Substitutions in an antibody Fv against a bacterial toxin-antitoxin protein

The site on this toxin-antitoxin protein, from candidate-phyla bacteria, posed a mixed chemical problem. Its strands carried long basic side chains among aromatic and aliphatic ones, and its loops offered tyrosines, prolines and main-chain polar groups. A binder had to cover the nonpolar surface while replacing the hydrogen bonds that the polar groups would otherwise make with water. All structures and outcomes here were computed, and none was tested by experiment.

Target: MLKRFDEWNELKKNLQKYSMPPYFKPREIWWCHLGSNIGFEQDGKGADFARPVLVLNSYNRNIFLAVPLSSKIKPDNFYYKKIKYSNNRYSVIISQIRLLDSKRLIRKITTLDKKQFEEVRNCVKAII

Starting Fv: VH: EVQLQQSGAELVKPGASVKLSCKASGYTFTGAAYHWVKQRPGRGLEWIGRIKAFDDDIKYNLKFKSKATLTVDKPSSTAYMQLSSLTSEDSAVYYCARDRLQTPYPEFYWGQGTTLTVSS VL: QAVVTQESALTTSPGETVTLTCRSSTGAVTSYNQPNWVQEKPRHLFTGLIGGTSYRIPGVPARFSGSLIGNKAALTITGAQTEDEAIYFCALEYNGLLVFGGGTKLTVL

Predicted structure:
Amino acid sequence: MLKRFDEWNELKKNLQKYSMPPYFKPREIWWCHLGSNIGFEQDGKGADFARPVLVLNSYNRNIFLAVPLSSKIKPDNFYYKKIKYSNNRYSVIISQIRLLDSKRLIRKITTLDKKQFEEVRNCVKAII
Amino acid sequence: EVQLQQSGAELVKPGASVKLSCKASGYTFTGAAYHWVKQRPGRGLEWIGRIKAFDDDIKYNLKFKSKATLTVDKPSSTAYMQLSSLTSEDSAVYYCARDRLQTPYPEFYWGQGTTLTVSS
Amino acid sequence: QAVVTQESALTTSPGETVTLTCRSSTGAVTSYNQPNWVQEKPRHLFTGLIGGTSYRIPGVPARFSGSLIGNKAALTITGAQTEDEAIYFCALEYNGLLVFGGGTKLTVL
Repeated sequence: MLKRFDEWNELKKNLQKYSMPPYFKPREIWWCHLGSNIGFEQDGKGADFARPVLVLNSYNRNIFLAVPLSSKIKPDNFYYKKIKYSNNRYSVIISQIRLLDSKRLIRKITTLDKKQFEEVRNCVKAII
Repeated sequence: EVQLQQSGAELVKPGASVKLSCKASGYTFTGAAYHWVKQRPGRGLEWIGRIKAFDDDIKYNLKFKSKATLTVDKPSSTAYMQLSSLTSEDSAVYYCARDRLQTPYPEFYWGQGTTLTVSS
Repeated sequence: QAVVTQESALTTSPGETVTLTCRSSTGAVTSYNQPNWVQEKPRHLFTGLIGGTSYRIPGVPARFSGSLIGNKAALTITGAQTEDEAIYFCALEYNGLLVFGGGTKLTVL
């Protein structure tokens, strides 16, 4: 099936127009307009091209480093790390790390506990 | 469809406290935020606050911060709001509303409301 | 401190298109305000209609749509029905705090 690049492009144009994006912090998990991307790059789903992301680090008011989440659980390895919040399990897709602008943020889900966050950070460090 | 069952009508005296309940049925009690809303005739809706059922993330409207206390009991799938130091201004219908956090946008489902009457 | 303002009353006829608006005292309404719309029918029956700018909650009839128009959030009913006679509230979010508008009484004659 073809990717919905044109639909994503229209949403992207609208996101660019917005001012005053939300504040965010490391360890927060947010719904995010991840978009429709090339090849095996991670896409967002649905009409909003949305997927939860974990904020790894913030560089300023606008720019942050993040890893996407998946509800499809994968075994832990260099590229996947299982986490749990809200009584559900998710896989963090370490290899799909991205620099993103806060205009992509939709709404906050939760803050990941410090222990799990450090485990994810260590997984990220191990592959860069 | 999610069902929210709120506790029955309350008649209380000024100065007392009351604890209103909102029992959720369904799979996702801990995957939601529970909002509380006050409605008085001719006064519209006032948002009191919300509590996320999984973590300690509670937000209050500043107007109600010293009046209302929000809690949850996960085993019974019940959200609670305690109102203290009751006055006639607290007489209203109180609603709970569930926001499903596993969607990108708010998805609110409302309870049937609880009528509180504060009478001397 | 934000004030959310709605029309106090609107009248329409069956089959007509009507648009209700929701204005913020702090400036233009954006998607970050997570506008949402709820319908109140007699006997305190509250039904969520729209979450965020345009997300129609499952089970809500397709004639209801949400949008941003002219710096306001908008609820449009395309082909109004007599059963749509109700009070419609919008709510806007400010840093996780929710503020309701005063409600719009829609009459369908």

Binder residues carry H: for the heavy chain or L: for the light chain, and unprefixed residues belong to the target. Numbering is sequential along each chain. Each mutant was built on the best design so far and compared with it.

Mutant 1. Introducing H:Gln102→Leu and L:Tyr32→Ile lowered the predicted affinity. In CDR-L1, the tyrosine had lain against Tyr18, Met20, Pro21 and Pro22 and hydrogen-bonded to the Lys103 backbone. Isoleucine, shorter and without a hydroxyl, reached only Tyr18 and Ser19. Position H:102 in CDR-H3 only grazed the target with either side chain. The missing ring was the likelier cause, although several heavy-chain hydrogen bonds also shifted or broke.

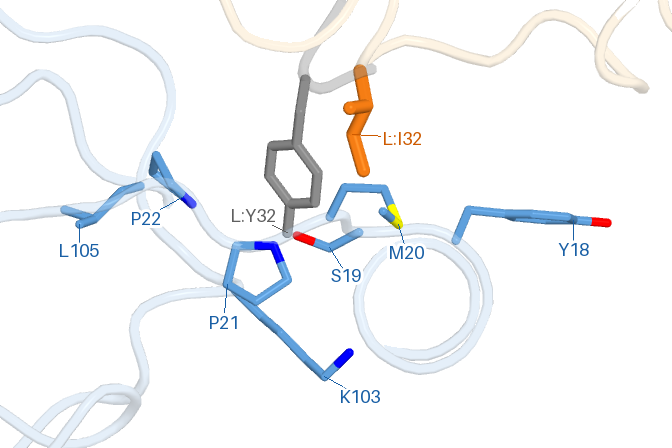
L:Tyr32→Ile beside Tyr18, Pro21, Pro22 and Lys103, with the old side chain gray, the new one orange and target residues blue. These views use one predicted model apiece and draw its polar contacts as dashes; only those that persist from model to model count as bonds in the text.

Mutant 2. H:Phe54→Tyr, H:Thr103→Tyr, H:Pro104→Trp and H:Pro106→Glu together: probable severe impairment. No reliable bound structure emerged. In CDR-H3, H:Thr103 and H:Pro104 had bonded to Arg107, with the proline fitted against Trp31, Ala50 and Ile106. Large rings may have crowded that spot, and removing both prolines may have loosened the loop, but no single substitution could be blamed.

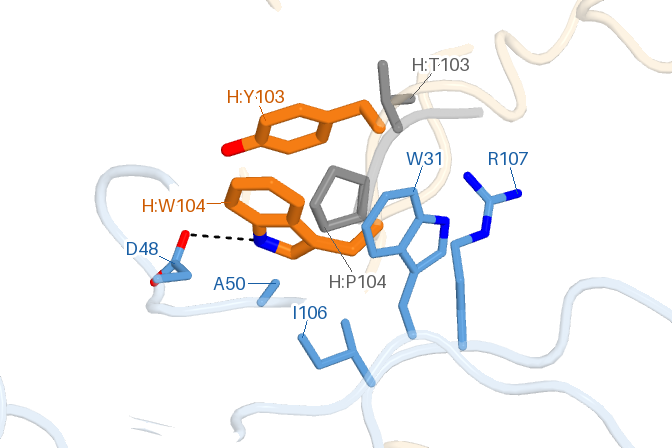
H:Pro104→Trp and H:Thr103→Tyr near Trp31, Ala50, Ile106 and Arg107.

Mutant 3. When H:Phe54→Trp and L:Thr30→Asn were introduced, predicted binding improved. The CDR-H2 tryptophan covered Tyr85 and Ser86 as phenylalanine had, but with a broader ring. In CDR-L1, threonine had made no lasting contact, whereas asparagine rested on Tyr18 and hydrogen-bonded to the Ser19 backbone. L:Tyr32 also gained contact with Ser19. Either substitution could have contributed, and both were carried forward.

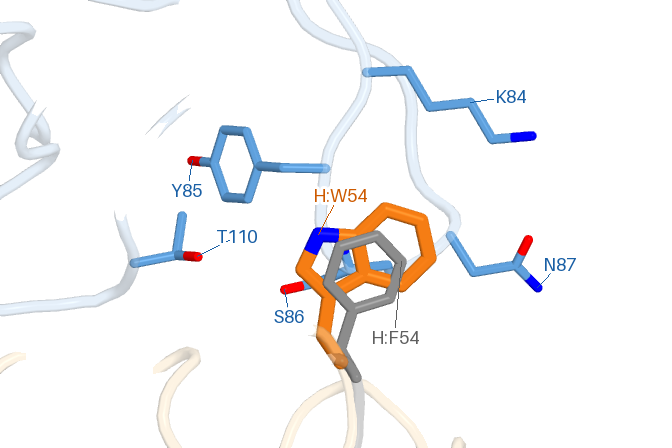
H:Phe54→Trp beside Tyr85, Ser86 and Asn87.

Mutant 4. The binder bearing H:Phe29→Leu was predicted to perform like the best design so far. This CDR-H1 phenylalanine had no consistent target contact, and leucine merely brushed Asn87. A hydrogen bond to the Ser86 backbone passed from H:Thr30 to the main chain of H:Gly31, apparently an even trade. The substitution was not kept.

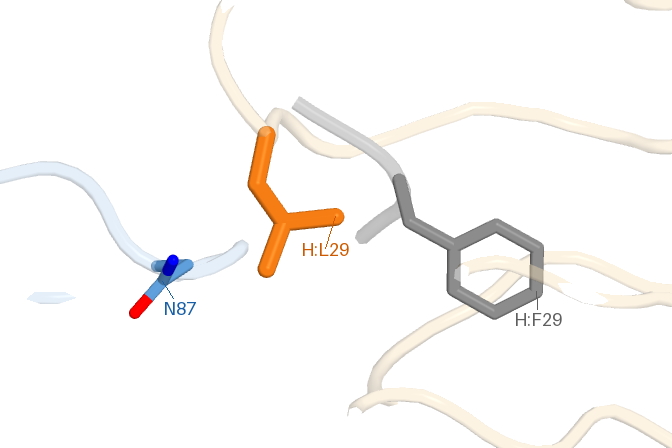
H:Phe29→Leu near Asn87, with the old binder laid onto the new pose.

Mutant 5. Following H:Asp99→Ser and H:Thr103→Ile, the modelled complex was about equally stable. In CDR-H3, the aspartate's salt bridge to Arg107 became a serine hydrogen bond. Isoleucine lost the threonine's side-chain bond to Arg107 but kept the main-chain bonds to Trp31 and Arg107. Neither the charge nor the threonine hydroxyl therefore seemed essential while other polar groups held the arginine. Neither substitution was kept.

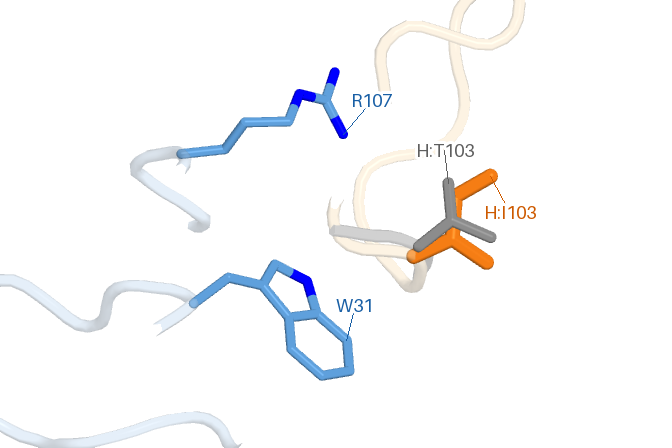
H:Thr103→Ile beside Trp31 and Arg107.

Mutant 6. Introducing H:Thr30→Ser and H:Asp99→Leu was expected to lower binding greatly. The model gave no trustworthy arrangement of the partners. The CDR-H1 threonine had bonded to the Ser86 backbone, which serine could in principle also do. Leucine, unlike aspartate or serine, offered Arg107 no polar partner and was the stronger suspect, though it was not tried alone.

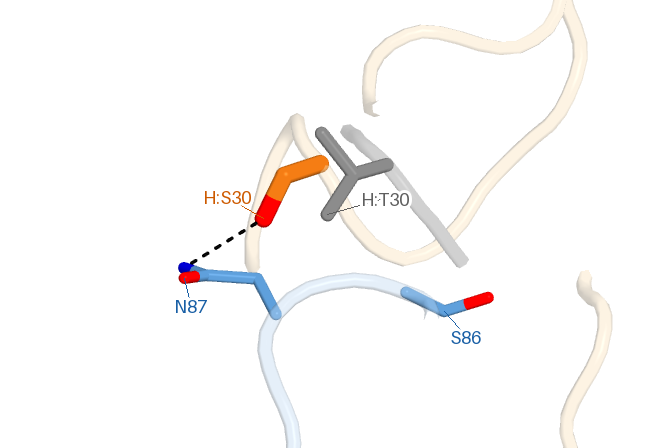
H:Thr30→Ser near Ser86 and Asn87.

Mutant 7. Introducing L:Ser31→Thr and L:Tyr32→Lys reduced the computed affinity. Serine had leaned on Tyr18, while threonine only skimmed Leu15 and His33. Lysine bonded to the backbones of Lys103 and Leu105, but of the tyrosine's packing along Tyr18 to Pro22 it retained only Tyr18. The L:Asn30 bond to Ser19 also disappeared. Together with mutant 1, this suggested that the loop needed a flat ring, for which hydrogen bonds alone did not compensate.

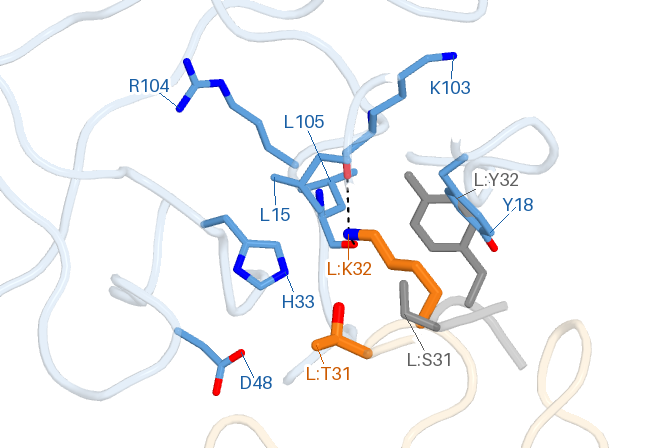
L:Tyr32→Lys and L:Ser31→Thr near Leu15, Tyr18, Lys103 and Leu105.

Mutant 8. H:Leu101→Trp against the target: probable impairment. This CDR-H3 leucine had bonded to Trp31 through its main chain. Tryptophan packed against Arg107 and Ile109 instead, and H:Arg100 and H:Thr103 lost their main-chain bonds to Arg107. The bulky ring seemed to have bought nonpolar contact at the cost of the loop's hydrogen-bond geometry.

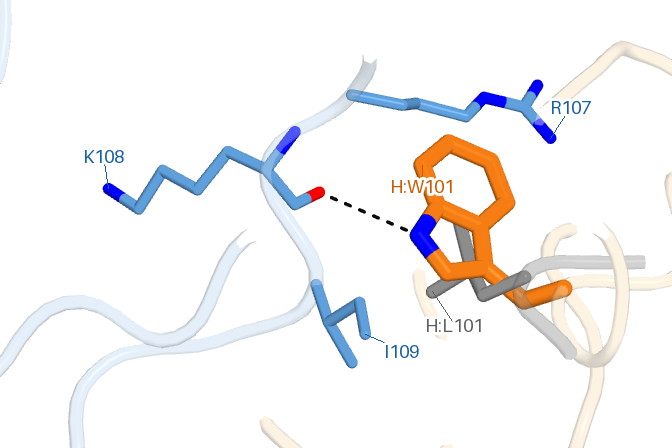
H:Leu101→Trp beside Arg107, Lys108 and Ile109.

Mutant 9. When H:Ala32→Ser was introduced, predicted binding improved. Neither side chain at this CDR-H1 position made persistent contact with the target, so the contacts did not explain the gain. The hydroxyl might have steadied the loop from within. The serine was carried forward.

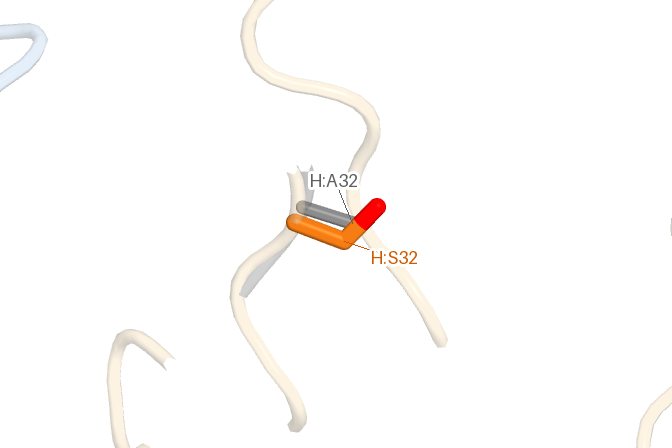
H:Ala32→Ser, with no target residue close enough to be drawn.

Mutant 10. The binder bearing H:Arg100→Gln, H:Pro104→Glu, L:Asn30→Gln and L:Asn95→Asp underperformed the best design so far in the prediction. Glutamate occupied the proline's place but brought a negative charge close to Asp48, and main-chain bonds to Arg107 were lost at both H:100 and H:104. L:Gln30 kept the Ser19 bond and also reached Met20, while L:95 in CDR-L3 stayed marginal to Tyr23. The heavy-chain pair was thus the more plausible cause.

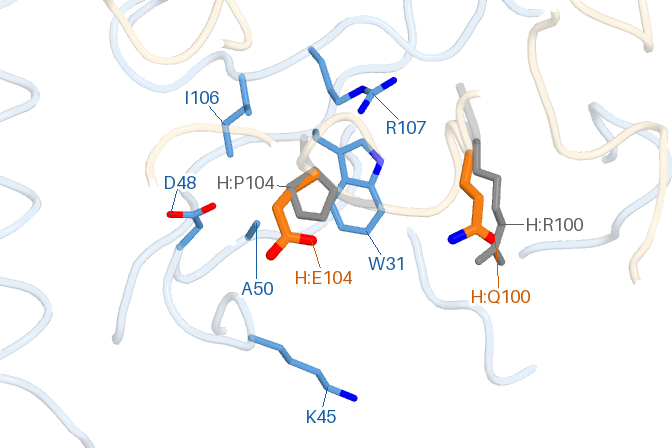
H:Pro104→Glu and H:Arg100→Gln near Trp31, Asp48, Ile106 and Arg107.

Mutant 11. Following H:Trp54→Gln, the modelled complex was less stable. The indole had spread across Tyr85, Ser86 and Asn87. Glutamine touched only Ser86, hydrogen-bonding to its backbone, and some CDR-L1 contacts were lost too. This lone substitution suggested that broad ring packing was worth more here than an added hydrogen bond.

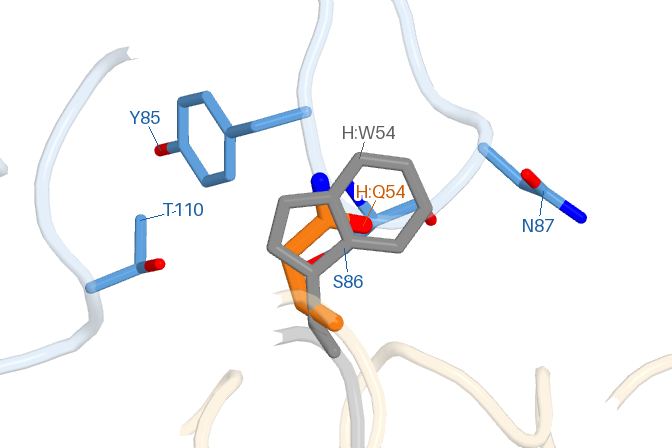
H:Trp54→Gln beside Tyr85, Ser86 and Asn87.

Mutant 12. Introducing H:Phe29→Leu, H:Thr30→His, H:Lys52→Asn and H:Tyr105→Asp was expected to raise binding. Leucine made no steady contact, while histidine settled against Asn87. In CDR-H2, asparagine bonded to the Ile109 backbone where lysine had bonded to that of Lys108, removing a positive charge near this basic strand. H:Asp55 gained a bond to the Thr111 backbone. In CDR-H3, aspartate kept the main-chain bond to Arg107 but gave up the tyrosine's contacts with Asp48 and Ile106. It also sat near the like charge of Asp48, so its own benefit was uncertain. All four were carried forward, with none credited individually.

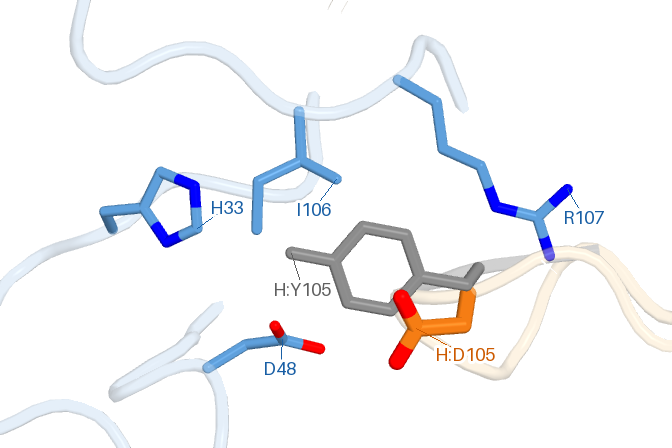
H:Tyr105→Asp near Asp48, Ile106 and Arg107.

Mutant 13. Introducing H:His30→Ser left the predicted affinity about unchanged. Packing against Asn87 gave way to contact with Ser86 and a hydrogen bond to its backbone. This loop apparently accepted either arrangement, which also pointed toward H:Leu99 as the trouble in mutant 6. Histidine stayed.

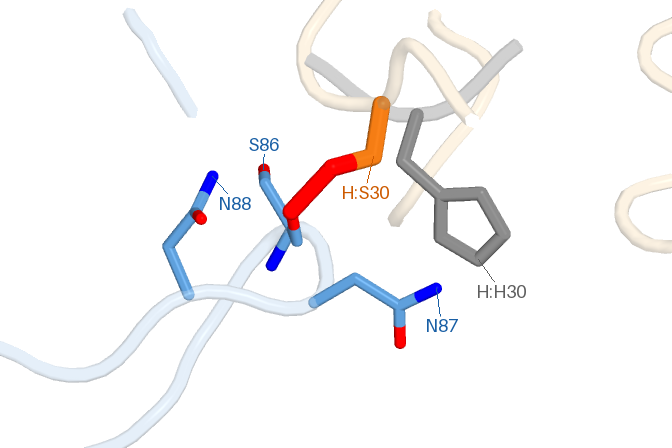
H:His30→Ser beside Ser86, Asn87 and Asn88.

Mutant 14. L:Asn30→Asp against the target: probable severe impairment. Aspartate still lay on Tyr18, but the bond to the Ser19 backbone was gone. An amide can donate a hydrogen bond to a backbone carbonyl, whereas a carboxylate cannot and is costly to strip of water. That difference probably explained the drop, which a new salt bridge between H:Asp57 and Lys108 did not offset.

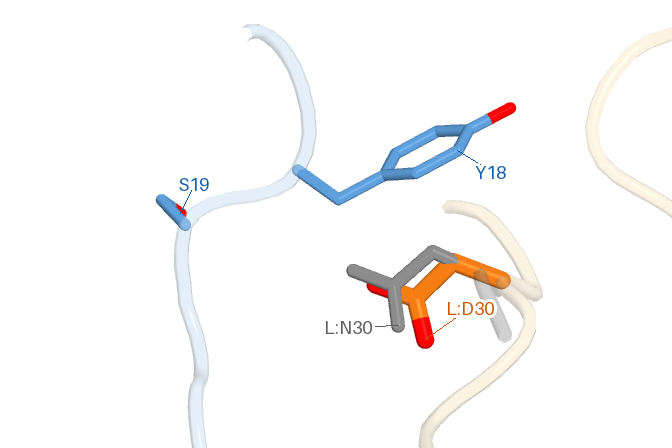
L:Asn30→Asp beside Tyr18 and Ser19.

Mutant 15. When H:Asp105→Tyr and L:Asn30→Thr were introduced, predicted binding weakened. Tyrosine recovered its hydrogen bond to Asp48 and its packing with Asp48 and Ile106, although H:Pro104 lost contact with Asp48. Threonine touched Tyr18 without bonding to Ser19, and L:Ser31 came away from Tyr18. The missing amide fitted the previous result, leaving the preference at H:105 unresolved.

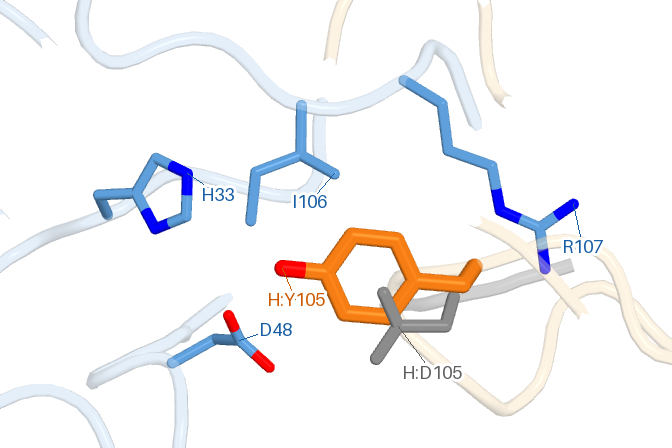
H:Asp105→Tyr near Asp48, Ile106 and Arg107.

Mutant 16. The binder bearing H:Gly31→Tyr, H:Trp54→Met, H:Thr103→Glu and H:Pro104→Tyr was predicted to fall far below the best design so far. It could not be placed on the target with any certainty. The substitutions added bulk beside Ser86, removed the indole from Tyr85 and altered the loop tip holding Arg107. As in mutant 2, a large ring in place of H:Pro104 was suspect but not isolated.

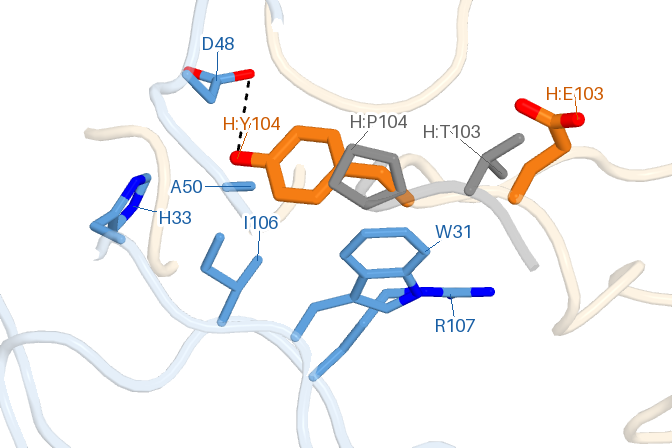
H:Pro104→Tyr and H:Thr103→Glu near Trp31, Asp48, Ala50 and Arg107.

The best design overall was mutant 12, which had a confidently modelled interface and was predicted to bind far better than the start. It carried H:Phe29→Leu, H:Thr30→His, H:Ala32→Ser, H:Lys52→Asn, H:Phe54→Trp, H:Tyr105→Asp and L:Thr30→Asn.

Final Fv: VH: EVQLQQSGAELVKPGASVKLSCKASGYTLHGSAYHWVKQRPGRGLEWIGRINAWDDDIKYNLKFKSKATLTVDKPSSTAYMQLSSLTSEDSAVYYCARDRLQTPDPEFYWGQGTTLTVSS VL: QAVVTQESALTTSPGETVTLTCRSSTGAVNSYNQPNWVQEKPRHLFTGLIGGTSYRIPGVPARFSGSLIGNKAALTITGAQTEDEAIYFCALEYNGLLVFGGGTKLTVL

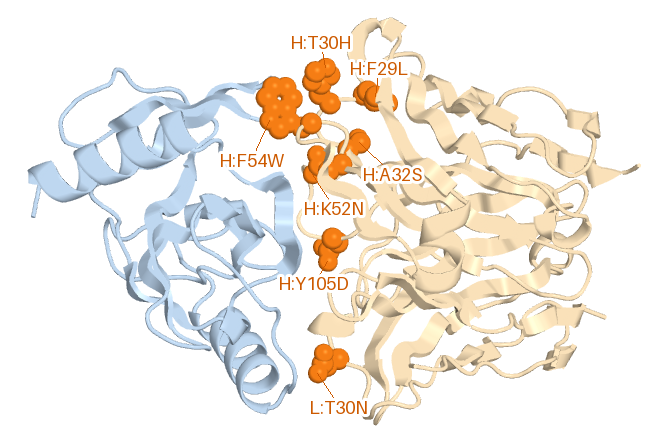
The whole final complex, with the target pale blue, the binder pale orange and side chains that differ from the start as orange spheres.

The predictions favored a CDR-H3 that held Arg107 and Trp31 largely through its main chain, with a polar residue at H:99, leucine rather than tryptophan at H:101 and a compact proline at H:104. At the Tyr18 to Pro22 loop, they favored tyrosine at L:32 and a neutral amide at L:30 bonding to the Ser19 backbone. A broad aromatic at H:54 suited Tyr85 to Asn87, and polar side chains at H:52 and H:55 met the Ile109 to Thr111 strand. H:29 and H:30 were more tolerant. The clearest things to avoid were a carboxylate at L:30, glutamine in place of the H:54 ring and extra bulk at H:101. Combined substitutions also argued against losing the L:32 ring, putting leucine at H:99, or placing large or acidic side chains at H:104.